# Refining a minibinder against 8-oxo-dGTP diphosphatase

The target is 8-oxo-dGTP diphosphatase from Actinomycetes.

Target sequence: MDNRGTCKTDAVTVDEDVHIVAAGLLKRGGRGLLLHRAPARRWYPDCWDLPGGHVEDGETPAAALRRELREELGVAAVITGTPFAQVIGADFRMDVWVVESWDGEPASLDPTEHDALAWLNHGEMTALKLADARLPALFEAALR

Starting binder sequence: QSEAEKIIELIENLVKEGKLTPEEALQALKELAREYEEAIKNAKSEEEKEELERNAKRVKKFNRKMIEEIFQ

Predicted structure:
């Protein structure tokens, strides 16, 4: 672990321990796509969340999001530029893209992880149990 | 069972019981890892230092796994 984006020191530090997560808000017709987390999930079971996942070593956040959207939804998404938003959590940073173009039809490909999809406007999604309390603000900003 | 493993288990049970959210658990574990890292700087023997390092590693490994599971 090194000091300014390169990691070469033996010193124990927290500056390189922030985990990067990438998420996509697929936007269609004034609605955003949420996935329902399966009830058997260990964390945040039985609530609605954005698709996405952990950025792996050697992978950019955009590449991770493309991979995750293919894996979770079966879509090849256009991810360009910098994130629409960055959400800071405990021990992670979530980079969020608004995704306006993709090939394929979104489907829940692993029901042990997510067992339903919904296209929701801001008002509709605020009535749901959400994995992150900051999602309504993201929807409001992204779906204007 | 190490000190870190005992604390991790307690925190997991609090989340299961609805007394902590997963976000609050991650914050508590992040703080615990920081406490172990600070204690390493003040360790009085090589044996104490090594045990503290193992505990810091256990917490960081758990945090990575938890984040990966949250965002599967």
């Amino acid at each position: 672990m090194d000091n300014r984006g390169t990691c070469k020191t033996d010193a124990v530090t927290v500056d390189e321990d922030v985990h990067i997560v990438a998420a996509g808000l697929l936007k269609r017709g004034g609605r955003g796509l949420l996935l329902h987390r399966a009830p058997a999930r260990r964390w945040y079971p039985d609530c609605w969340d954005l698709p996405g996942g952990h950025v792996e070593d050697g992978e950019t956040p955009a590449a991770a999001l493309r991979r995750e959207l293919r894996e979770e939804l079966g879509v090849a998404a256009v991810i360009t530029g910098t994130p629409f938003a960055q959400v800071i959590g405990a021990d992670f940073r979530m980079d969020v893209w608004v995704v306006e173009s993709w090939d394929g039809e979104p489907a829940s490909l692993d029901p042990t992880e997510h067992d339903a999809l919904a296209w929701l406007n801001h008002g509709e999604m605020t009535a749901l149990k959400l994995a992150d309390a900051r999602l309504p603000a993201l929807f409001e900003a992204a779906l204007r | 069972q190490s000190e870190a493993e005992k604390i991790i288990e307690l925190i997991e049970n609090l989340v299961k019981e609805g007394k902590l959210t997963p976000e609050e658990a991650l914050q508590a574990l992040k703080e615990l890892a920081r406490e172990y890292e600070e204690a390493i700087k003040n360790a009085k023997s090589e044996e104490e230092k090594e045990e503290l390092e193992r505990n810091a590693k256990r917490v960081k490994k758990f945090n990575r796994k938890m984040i990966e599971e949250i965002f599967q």

All structures and binding outcomes described here are computed predictions, not measurements.

## 1. F71Q

The F71Q variant shows greatly reduced predicted binding. In binder helix 3, F71 rests against target V21, G53 and F92, whereas the glutamine variant cannot be placed reliably on the target. A polar amide is probably a poor substitute for a phenyl ring on this hydrophobic patch. The starting design remains the running best.

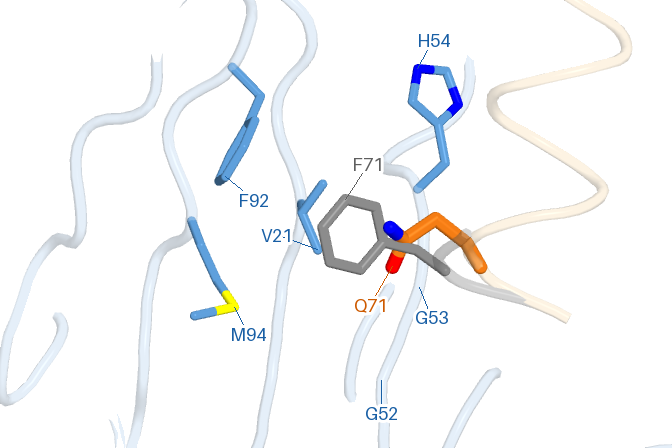
F71Q near target V21, G53 and F92, with the old side chain gray, the new one orange and target residues blue. These views use one predicted model apiece and draw its polar contacts as dashes; the text counts only contacts that most of the models share.

## 2. A56L and E68Y

According to the prediction, A56L with E68Y makes the binder better at holding the target. Both lie in helix 3, but position 56 makes no lasting target contact as either residue. Y68 lies against target H54, as the glutamate does, and the backbones of binder Y68 and I67 now hydrogen-bond to that histidine.

An aromatic neighbor plausibly suits the imidazole ring, although leucine could also contribute by stabilizing the binder. Both mutations are carried forward.

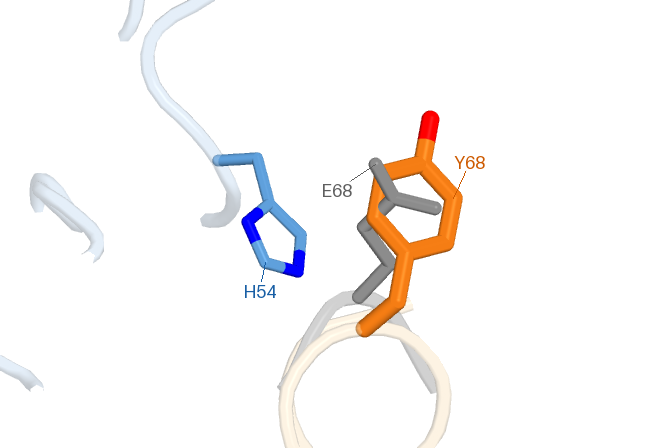
E68Y beside target H54.

## 3. Y68L and F71W

With Y68L and F71W installed, the design is predicted to be a far inferior binder. L68 still touches target H54 but loses its backbone hydrogen bond, as does binder I67. W71 contacts target V21, G53 and F92 and forms a backbone-to-backbone hydrogen bond with H54.

The bulkier indole may displace the helix end, or the tyrosine may be missed; the two effects cannot be separated. Neither mutation is kept.

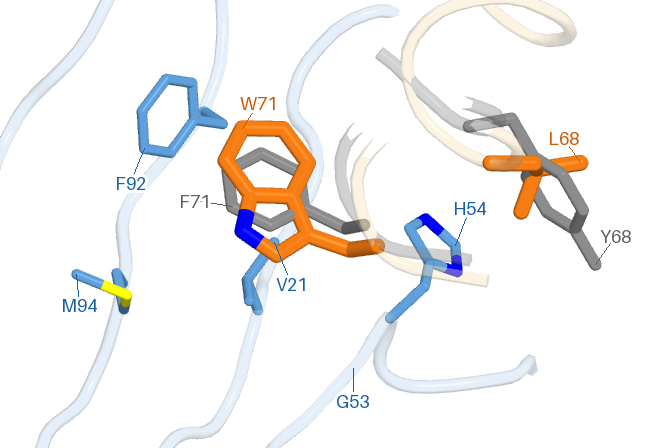
Y68L and F71W near target V21, H54 and F92.

## 4. E12M

Predicted affinity following E12M turns out lower. In binder helix 1, E12 forms a salt bridge with target R42. Methionine gives this up and settles against target W43, while binder V15 and F62 lose contact with that ring. The new nonpolar contact apparently cannot repay these losses, so E12 stays.

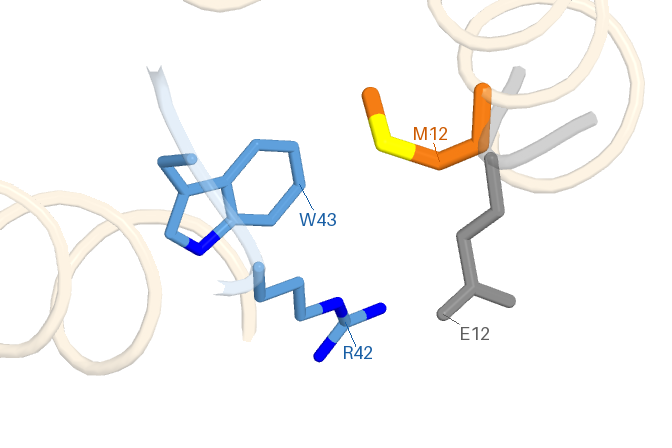
E12M beside target R42 and W43.

## 5. E69L and F71K

One would expect the E69L/F71K variant to bind much more weakly than the running best. Binder E69, in helix 3, pairs with target R42, hydrogen-bonds to W43 and engages R41 through its backbone. The variant has no dependable bound arrangement.

Leucine removes the carboxylate, and lysine brings charge to the hydrophobic patch that binder F71 occupies. Either could be responsible, and both are discarded.

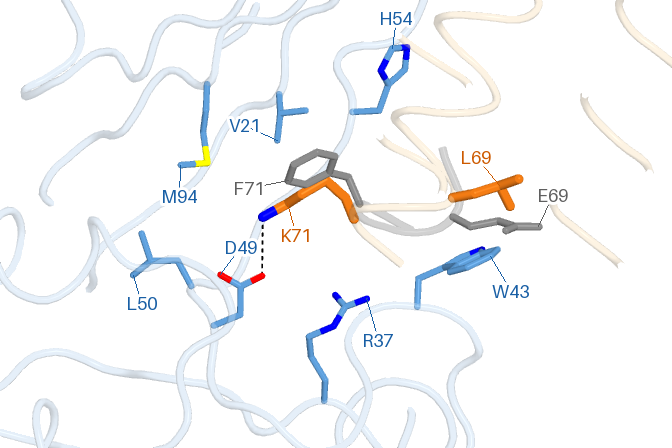
E69L and F71K near target V21, R37, W43 and H54.

## 6. N63E and Y68H

The N63E/Y68H variant shows reduced binding in the model. In binder helix 3, N63 hydrogen-bonds to target D91. E63 bonds to target H19 instead and puts its negative charge close to that aspartate. H68 stays against target H54 and hydrogen-bonds to E56, but the backbone bonds to H54 disappear.

Repulsion between carboxylates and a looser hold on the histidine may both matter. The running best is unchanged.

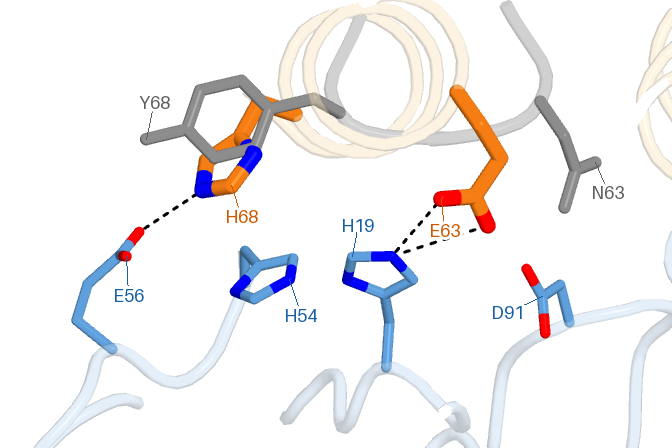
N63E and Y68H among target H19, H54, E56 and D91.

## 7. I67Y

According to the prediction, I67Y makes the binder much worse at holding the target. I67, in helix 3, sits against target H19 and D91. Tyrosine retains both and reaches target F92, but its backbone no longer bonds to target H54, and binder F71 also loses touch with H54. The ring may be too large for this space, and isoleucine is retained.

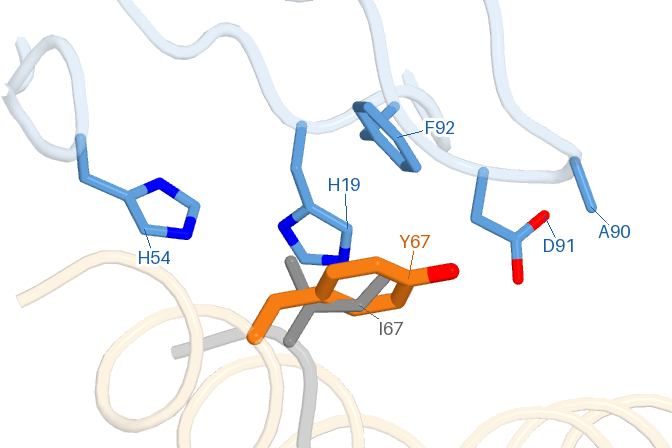
I67Y near target H19, H54, D91 and F92.

## 8. I67F

With I67F installed, the binder is expected to prove far inferior. Phenylalanine preserves the isoleucine's contacts, including the backbone bond to target H54, and adds target F92, so contacts alone do not explain the drop. Since both aromatic residues fare badly, ring size or shape is a likelier cause than the tyrosine hydroxyl. I67 stays.

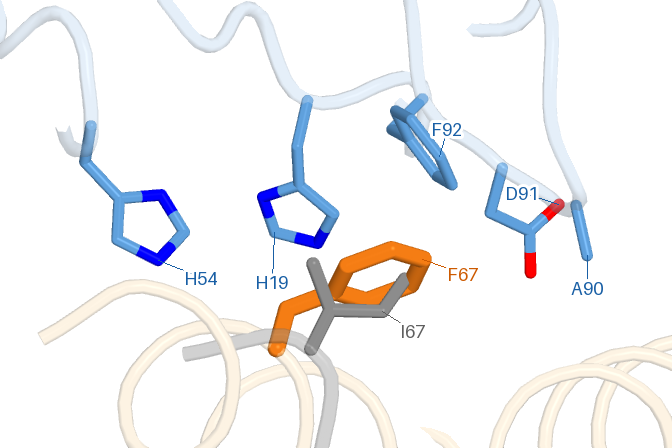
I67F near target H19, H54, D91 and F92.

## 9. K65E

Computed affinity following K65E turns out higher. K65, in binder helix 3, holds a positive charge near target R42. Glutamate makes no persistent target contact, and the other contacts are unchanged. The gain therefore seems to come from relieving repulsion, which needs no new salt bridge. K65E joins the running best.

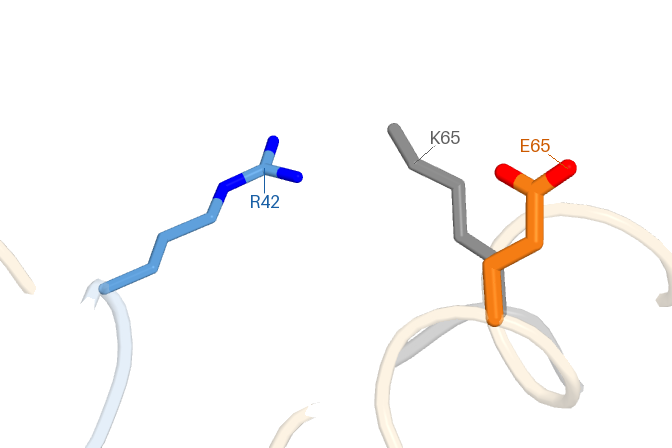
K65E near target R42.

## 10. E12A

One would expect the E12A variant to bind more weakly than the running best. Alanine only grazes target R42 and cannot form the salt bridge, while binder I67 and F71 lose their contacts with target H54. Both a long and a short neutral side chain fall short here, suggesting that the negative charge is what counts. The mutation is dropped.

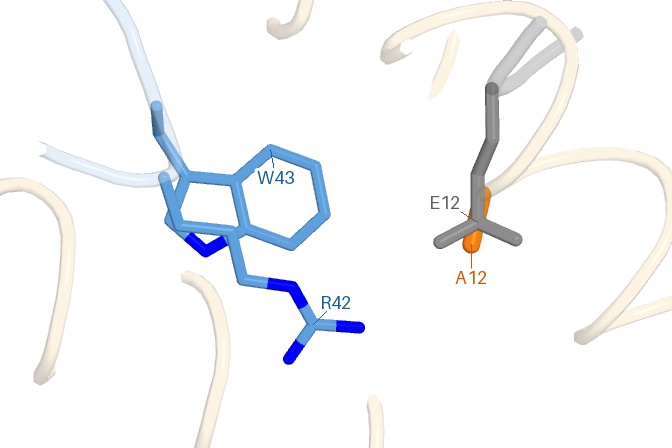
E12A beside target R42 and W43.

## 11. E23H

The E23H variant shows improved predicted binding. In binder helix 2, E23 touches target F92, hydrogen-bonds to the A90 backbone and bonds to Y44 through its own backbone. Histidine gives up the A90 bond, keeps the rest, and adds hydrogen bonds and packing with target Y44 and D132.

Imidazole can both pack and hydrogen-bond, which probably suits this mixed aromatic and acidic surface. Elsewhere, binder N63 bonds to target D91, while the bond from binder I67 to target H54 is lost and so appears dispensable. E23H is carried forward.

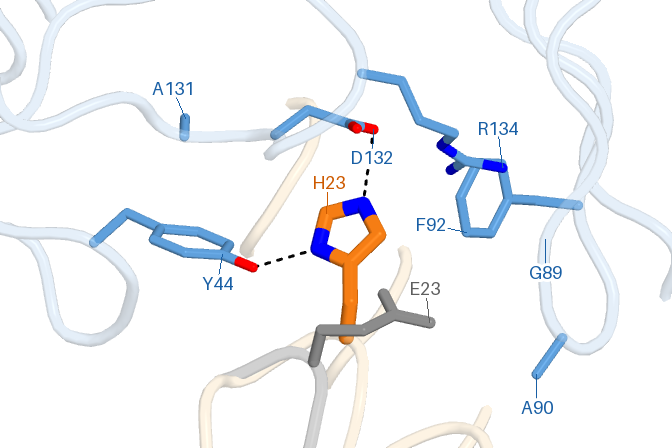
E23H among target Y44, A90, F92 and D132.

## 12. I67A

According to the prediction, I67A leaves the binder far worse at holding the target. Alanine still reaches target H19 but not D91, and binder L26 loses contact with target F92. Taken with the aromatic variants, this suggests a site that needs filling but tolerates little extra bulk. Isoleucine is kept.

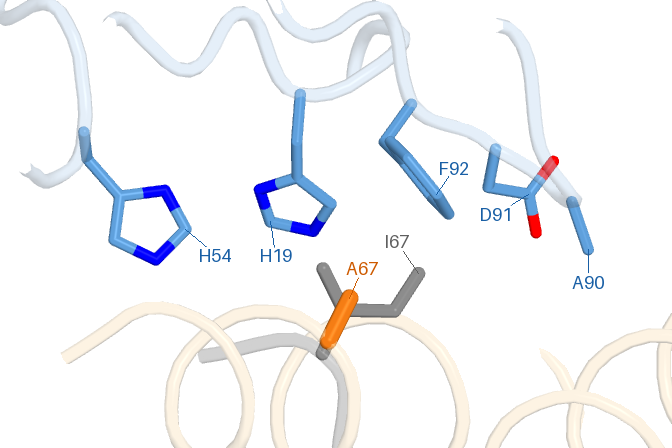
I67A near target H19, D91 and F92.

## 13. Q27R

With Q27R installed, the design is modelled as a roughly equivalent binder. At this helix 2 position, glutamine and arginine both merely brush target A90. The added charge apparently finds no partner at the rim of the interface, and the mutation is not adopted.

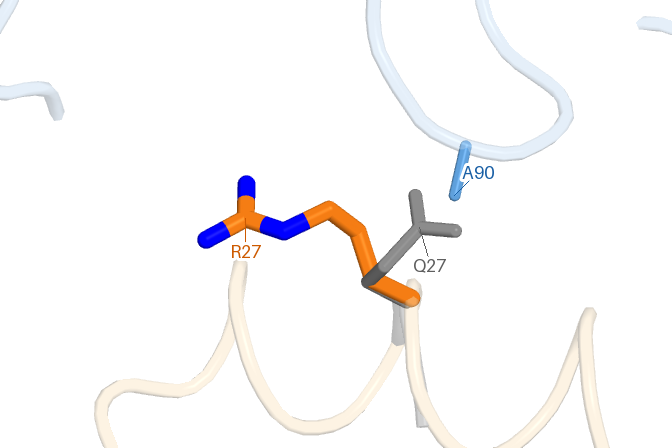
Q27R near target A90.

## 14. T21F and L26I

Predicted affinity following T21F and L26I turns out much lower. Binder T21, in a loop, scarcely meets target Y44, whereas F21 bonds to it through the backbone and lies against target D132 and A133. In helix 2, I26 keeps the leucine's contact with target F92 and adds D91.

However, the binder shifts: its P22 leaves target W43, and its H23 loses the hydrogen bonds to target Y44. The new contacts seem to displace more valuable ones, though either mutation could be the cause. Neither is kept.

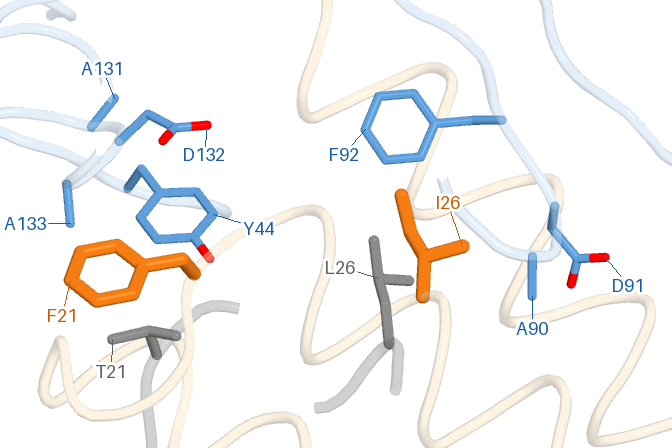
T21F and L26I near target Y44, D91, F92, D132 and A133.

## 15. E53R and L56Y

One would expect the E53R/L56Y variant to bind about as tightly as the running best. Neither helix 3 position engages the target consistently, before or after mutation, which probably explains why a charge reversal and a larger side chain matter so little. The running best stands.

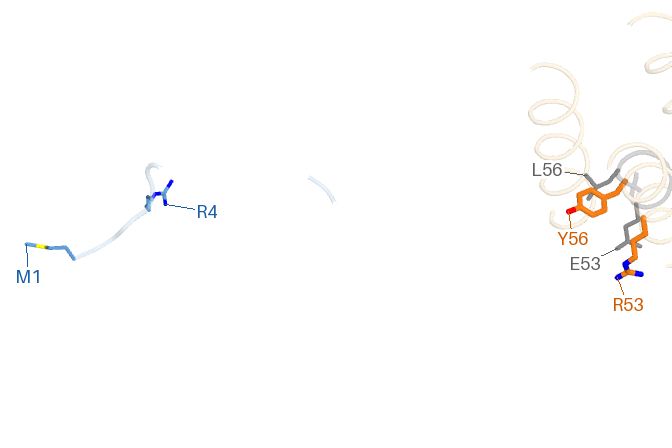
E53R and L56Y with target M1 and R4.

## 16. F71Q

The F71Q variant, now made from the current running best, shows sharply reduced predicted binding. Phenylalanine contacts target V21, H54 and F92, while glutamine again yields no reliable placement. The gains elsewhere apparently cannot replace this hydrophobic anchor, so F71 stays.

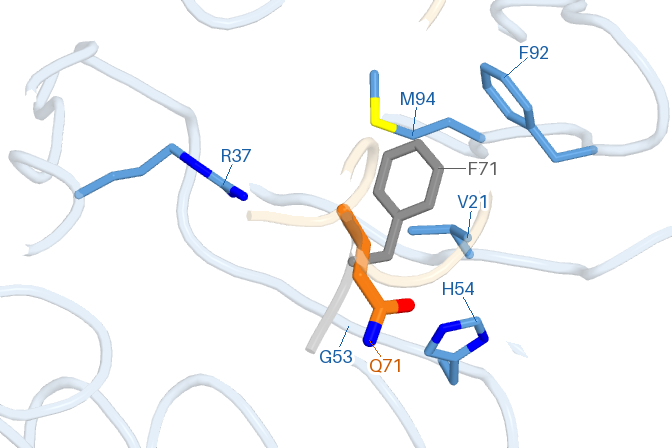
F71Q laid onto the earlier design's pose, near target V21, H54 and F92.

## The final design

The best design carries E23H, A56L, K65E and E68Y. It is predicted to bind far better than the starting design, and its interface is modelled with confidence.

Final binder sequence: QSEAEKIIELIENLVKEGKLTPHEALQALKELAREYEEAIKNAKSEEEKEELERNLKRVKKFNREMIYEIFQ

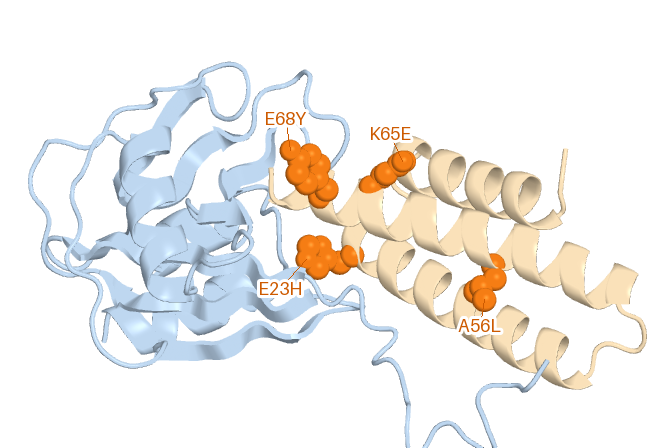
The final complex, with the target pale blue, the binder pale orange and side chains that differ from the start as orange spheres.

## What this target wants from a binder

At the end of binder helix 3, the predictions favor phenylalanine at 71 against target V21 and F92, and a medium-sized aliphatic residue, isoleucine, at 67 against target H19 and D91. Tyrosine at 68 appears to suit target H54, although its benefit is seen only together with A56L.

Around target R42, they favor glutamate at binder positions 12 and 65, and probably 69. Binder V15, P22, F62, M66 and I70 supply nonpolar packing on target W43, though none is tested by mutation. At binder position 23, histidine is preferred to glutamate and links target Y44 and D132.

On the binder, the predictions argue against glutamine at 71, alanine or aromatic rings at 67, nonpolar residues at 12 and positive charge at 65. Paired mutations also suggest caution with an acid facing target D91, and with changes at binder positions 21 and 26 that disturb the hydrogen bonds to target Y44.